Engineer: The target is a HicB family protein from Frankiaceae: MSASPGVAGTARLISMERAARLTAVVTHEGDWYVARALEVEVTSQGASVEESLANLREALELYFEDQPFPVTAADGPIVAPLDIRLSA

The starting nanobody, numbered sequentially along its chain, is: QVQLQESGGGLVQPGGSLRLSCAASGSFSSILKMGWYRQDPGKGRELVALIRSDGSTKYAGSVKGRFTISRDNAKNTVYLEMSSLKPEDTAVYYCNALLRLSPNSVTAFWGQGTQVTVSS

Computed backbone of the complex, before any changes:
Amino acid sequence: MSASPGVAGTARLISMERAARLTAVVTHEGDWYVARALEVEVTSQGASVEESLANLREALELYFEDQPFPVTAADGPIVAPLDIRLSA
Amino acid sequence: QVQLQESGGGLVQPGGSLRLSCAASGSFSSILKMGWYRQDPGKGRELVALIRSDGSTKYAGSVKGRFTISRDNAKNTVYLEMSSLKPEDTAVYYCNALLRLSPNSVTAFWGQGTQVTVSS
């Protein structure tokens, strides 16, 4: 196992920590964008899509600061559109 | 719906003290964590101190021994007692709260920030 020397100066890595991937969904709700994670029930919000995701990232890091990140499937959730029929 | 209101910032000389307050108001069932982050212009926010629902705390190494976080559960308010302040503590301080809104909904909120300036 070798270190990646080109990453050490630019990566936002916590000591002894590794990057983890979660899936977020963002919706526009009133004057705010709400970002919610799919793998855990954590949300945050912002005035833009980018701000809402940044706030969610910080919320997730805070949520997991005192607990191990669950080592679950690397595939993640599947996101799919559905077409439905509605009466007029 | 949920708001965090910070107060207590200001200008102080090196070696001085300040007390920051952050009150959470609105609709939520419980507070999982509350804390303080700070941000210098052009940099990301860094954790300063947090307090968890069980009362345990965590501090950044740069403030350990000088800052104390505490909570008044009746007022849903956290305090940051800052002592032995240094010029490098100058920053905007943001309150943060991780709140449970319902059994399956945890949401983070951020305050608007309060400026702390330490200069001789």

Analyst: Every structure and binding outcome discussed here is computed rather than measured.

Engineer: What does T107G, in the binder's CDR3, do?

Analyst: It gives a predicted loss against the parent, the best design so far. The threonine hydrogen-bonds to target T43 and rests against it, while the mutant has no reliable modelled pose. Glycine removes that side chain and adds flexibility, and either could contribute.

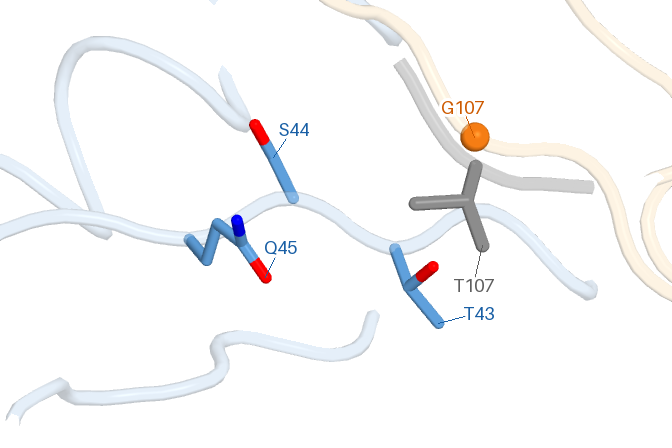
Binder T107G beside target T43, S44 and Q45, with the old side chain gray, the new residue orange and the target blue. Only one of the repeated predictions is pictured each time, with dashes for its possible hydrogen bonds; the description keeps to bonds found in a majority of the models.

Engineer: What about R52L in CDR2?

Analyst: Predicted affinity falls sharply. The parent's arginine forms salt bridges with target E65 and D66 and also lies against D66. The mutant's placement is uncertain, but leucine has no charge to offer this acidic pair, which probably explains the loss.

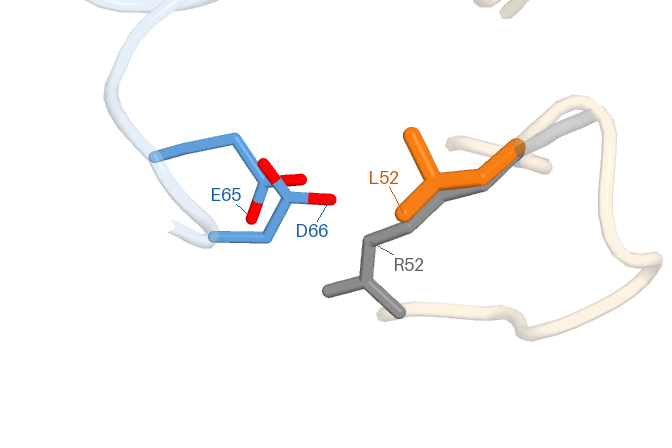
R52L laid onto the parent's pose, near target E65 and D66.

Engineer: And an aromatic residue there, R52Y?

Analyst: It ranks lower than the parent, and no dependable pose emerges. Tyrosine can donate a hydrogen bond and offers a broad ring, but neither seems to make up for arginine's salt bridges.

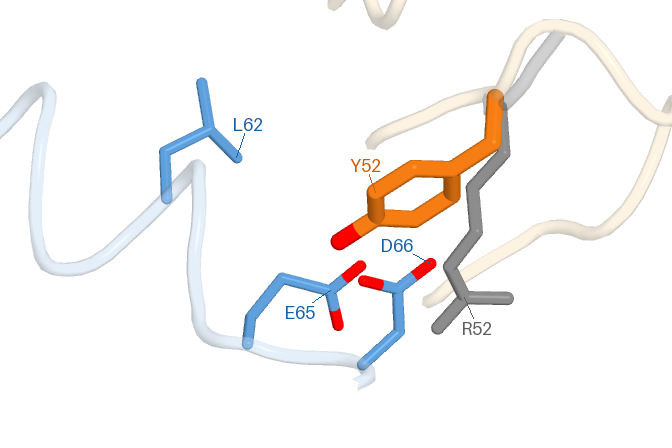
R52Y superimposed on the parent's pose, with target L62, E65 and D66.

Engineer: How does R52K fare?

Analyst: It is predicted to bind far worse. Lysine keeps the positive charge, so charge alone is apparently insufficient. Arginine's longer reach and forked tip may let it engage target E65 and D66 together, though lysine's own contacts are too uncertain to compare.

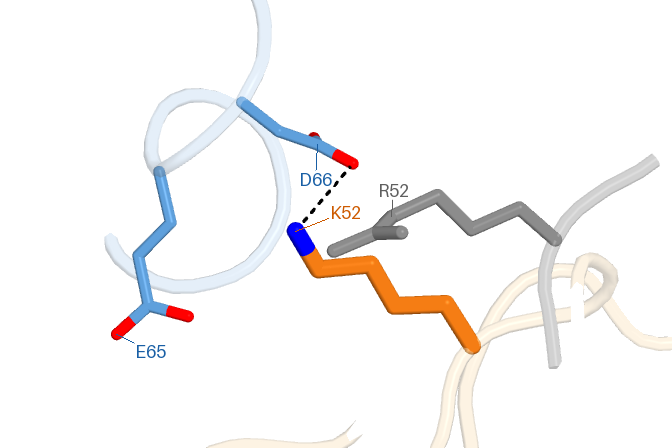
R52K next to target E65 and D66.

Engineer: Back in CDR3, what happens with L98V?

Analyst: There is a large predicted loss. The parent's leucine leans on Y63 in the target's helix, and the mutant cannot be placed with confidence. Valine is also hydrophobic, but it is shorter and branches nearer the backbone, so it may fail to reach the ring.

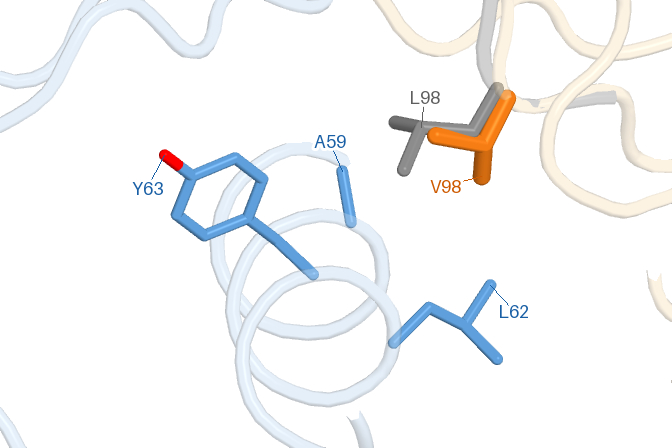
L98V with target A59, L62 and Y63.

Engineer: What is the result for L50Q in CDR2?

Analyst: Predicted affinity falls. Binder L50 sits against target E65, and the glutamine's contacts are unresolved. Even glutamate has a nonpolar stretch before its charged tip, and leucine may cover that better than a polar amide does.

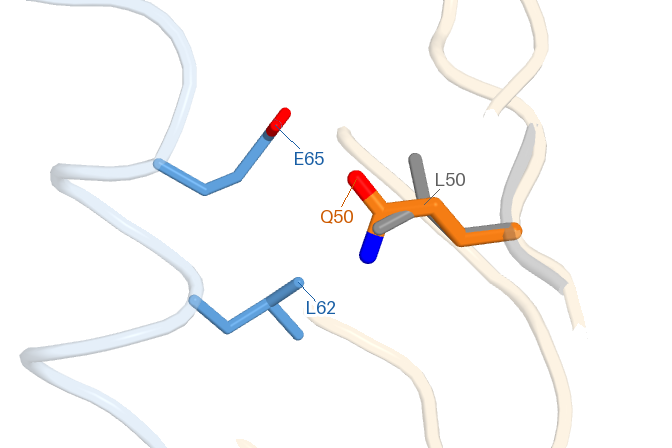
L50Q overlaid on the parent's pose, beside target L62 and E65.

Engineer: And R52N?

Analyst: This mutant ranks far lower and has no well-defined pose. Asparagine can form hydrogen bonds, but it is short and neutral, so it probably cannot replace arginine's links to target E65 and D66.

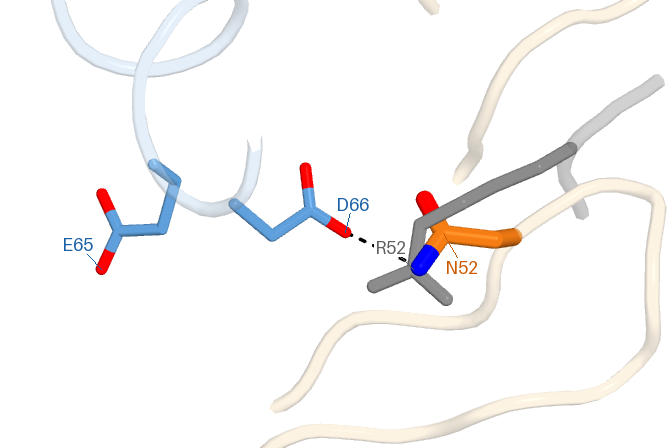
R52N near target E65 and D66.

Engineer: What does T107P do in CDR3?

Analyst: Predicted affinity drops steeply. Besides touching target T43, the threonine lies between binder V106 and A108, whose backbones pair with the target's at E41 and T43. Proline lacks both the hydroxyl and the backbone NH, and its ring could distort that strand pairing. This is an inference, since the mutant's pose is unreliable.

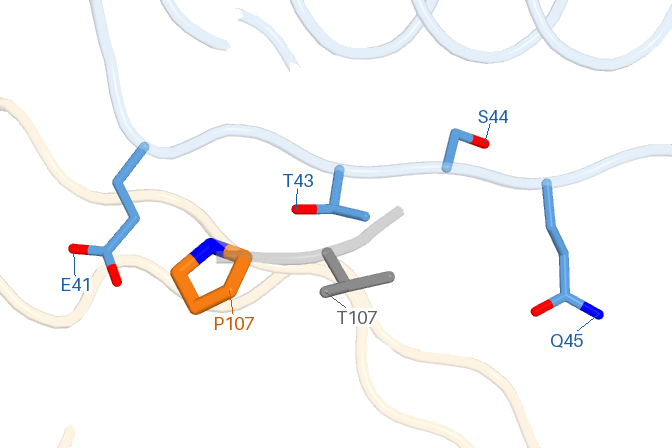
T107P alongside target E41, T43, S44 and Q45.

Engineer: How about S105L, in the same loop?

Analyst: It is predicted to bind worse. The serine only grazes target E41, and the mutant settles into no clear position. Leucine may be poorly suited to this polar edge, but so faint a contact explains little.

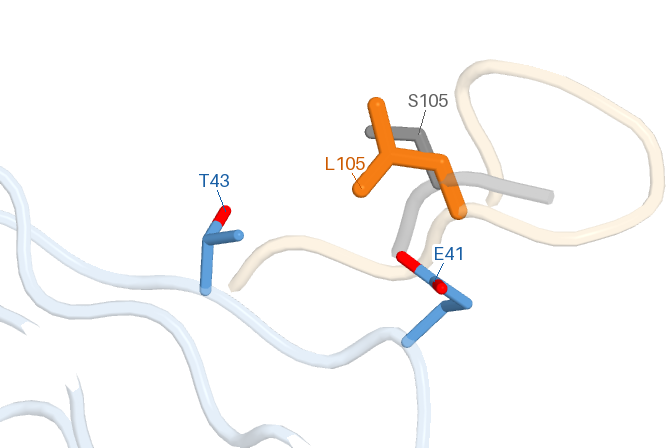
S105L with target E41 and T43.

Engineer: And its neighbour, V106N?

Analyst: That is a predicted loss. Binder V106 makes backbone hydrogen bonds with target E41 and T43, which asparagine could in principle keep, yet the mutant's placement is doubtful. Valine favors an extended strand much more than asparagine does, so it may help hold the backbone in shape for pairing.

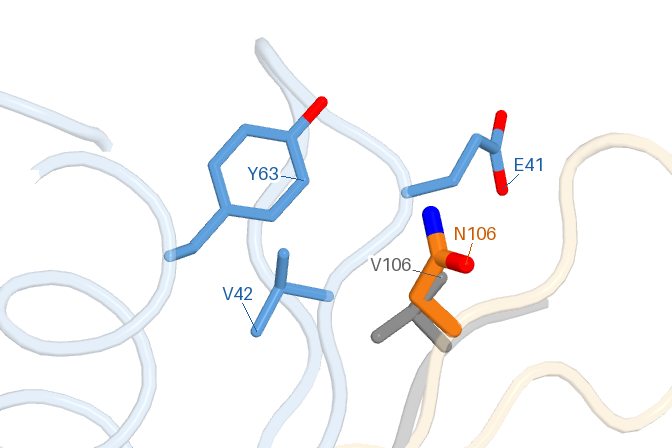
V106N near target E41, V42 and Y63.

Engineer: What comes of N104D, also in CDR3?

Analyst: It gives a predicted gain and becomes the parent. Both asparagine and aspartate barely brush target E41. The replacement adds a negative charge near an acidic residue with little change in shape, and the contacts do not explain the improvement.

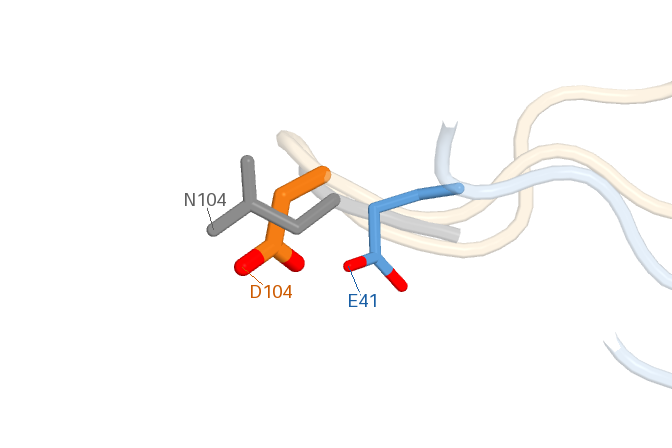
N104D beside target E41.

Engineer: With D104 in place, what does L98Y do?

Analyst: It ranks far lower. In this parent, binder L98 nestles against target L62 and Y63, whereas the mutant has no trustworthy pose. Tyrosine may be too bulky or too polar for that spot. Taken with the valine result, this suggests a need for leucine's particular size and shape.

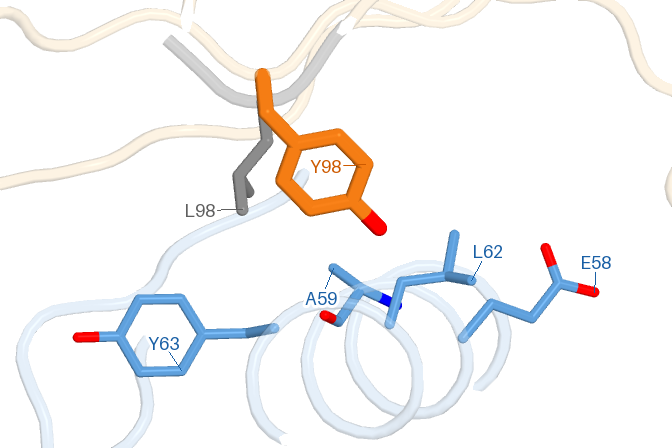
L98Y with target E58, A59, L62 and Y63.

Engineer: What about M34A in CDR1?

Analyst: Predicted affinity rises, and the replacement is carried forward with N104D. Neither methionine nor alanine touches the target consistently, but contacts shift elsewhere. Binder L32 now meets target Y63, binder L98 reaches target A59, and binder F109 rests on target Q45. Meanwhile, binder K58 loses its salt bridge to target E65, and binder V106 leaves target Y63. This position usually points into the nanobody's core, so a smaller side chain may let the loops settle differently.

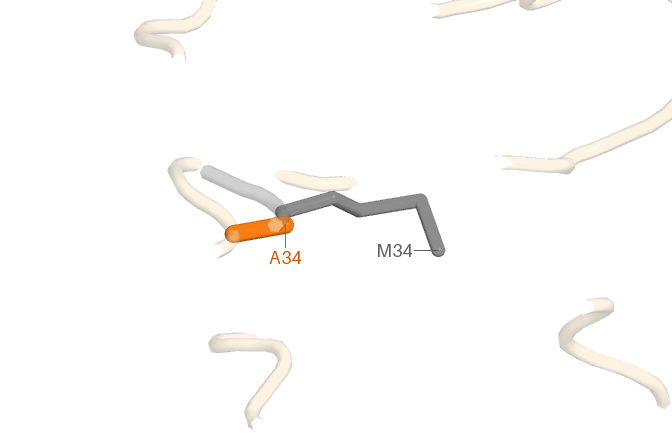
M34A in the binder, with no target residue close enough to be drawn.

Engineer: How does F109M, in CDR3, compare?

Analyst: Its rank is essentially unchanged, so the parent keeps phenylalanine. The ring lies against target Q45, which methionine scarcely reaches. Nearby, binder T107 trades its packing against target T43 for a hydrogen bond. Either the ring's contact matters little or that exchange offsets it.

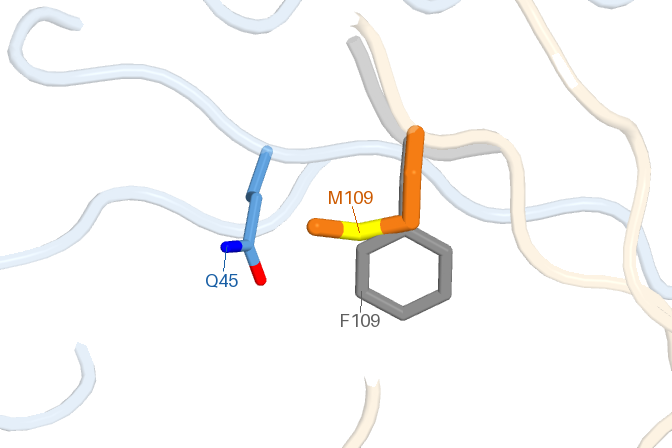
F109M next to target Q45.

Engineer: And N96M, at the base of CDR3?

Analyst: The mutant is predicted to bind better and becomes the parent. Asparagine only skims target A59 and L62, while methionine packs against L62. A longer, nonpolar side chain plausibly suits this hydrophobic face of the helix. Binder L47 also gains contact with target L13 and I14, and binder L50 with target L13, although binder F109 loses its packing on target Q45. The benefit may therefore extend beyond the replaced residue.

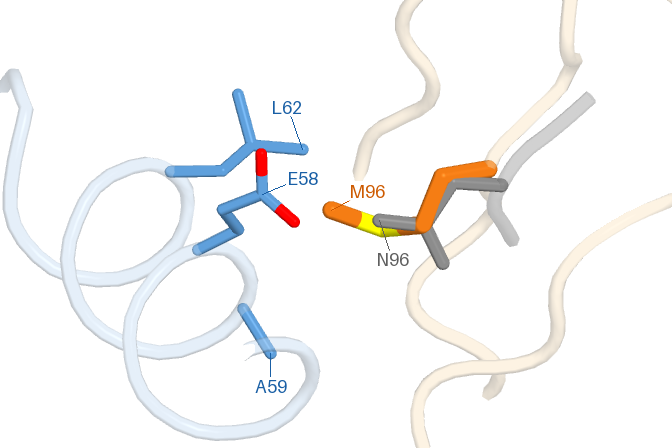
N96M with target E58, A59 and L62.

Engineer: What does R52D do on this parent?

Analyst: It brings a large predicted loss. Arginine's salt bridges to target E65 and D66 disappear, and aspartate puts a negative charge close to D66, where repulsion is likely. Binder K58 moves from target L13 to a salt bridge with E65, which evidently does not compensate. Binder L47 also loses touch with target I14.

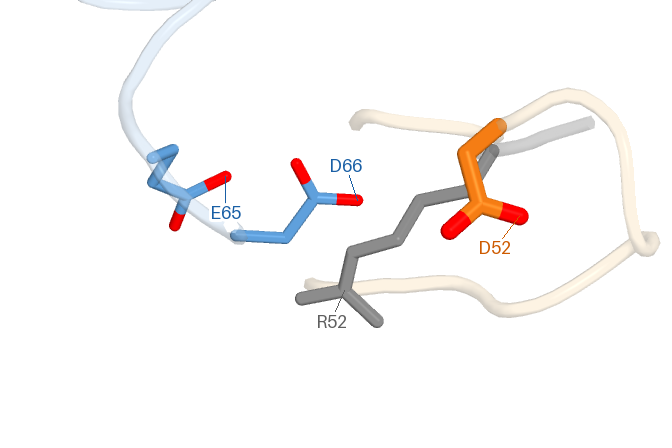
R52D beside target E65 and D66.

Engineer: Which design is best overall?

Analyst: The one carrying M34A, N96M and N104D, which ranks far higher than the start and has a confidently predicted interface: QVQLQESGGGLVQPGGSLRLSCAASGSFSSILKAGWYRQDPGKGRELVALIRSDGSTKYAGSVKGRFTISRDNAKNTVYLEMSSLKPEDTAVYYCMALLRLSPDSVTAFWGQGTQVTVSS

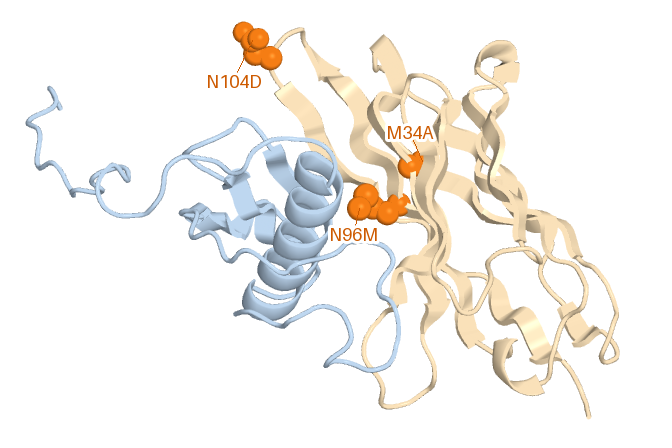
The whole final complex, with the target pale blue, the binder pale orange and the side chains that differ from the start as orange spheres.

Engineer: So what does this target want from a binder?

Analyst: At the target's acidic E65 and D66, the predictions favor arginine at binder position 52. Leucine, tyrosine, asparagine, aspartate and even lysine all rank lower. Binder K33 forms salt bridges with the same pair, while binder R45 and W110 engage target N55 and E58, though no mutant tests those positions.

Against the target's helical face of A59, L62 and Y63, they favor nonpolar side chains that fit closely: methionine at binder position 96 and leucine at 98, where both a smaller valine and a larger tyrosine cost heavily. Leucine is also preferred to glutamine at binder position 50, which joins L47 in covering target L13 and I14.

Along the target's strand around T43, they favor an extended backbone at binder positions 106 to 108. That means keeping V106 and T107, and avoiding asparagine at 106, glycine or proline at 107, and leucine at neighbouring 105. The predictions also favor binder A34 and D104, which have little or no contact with the target, so positions outside the main interface deserve attention too.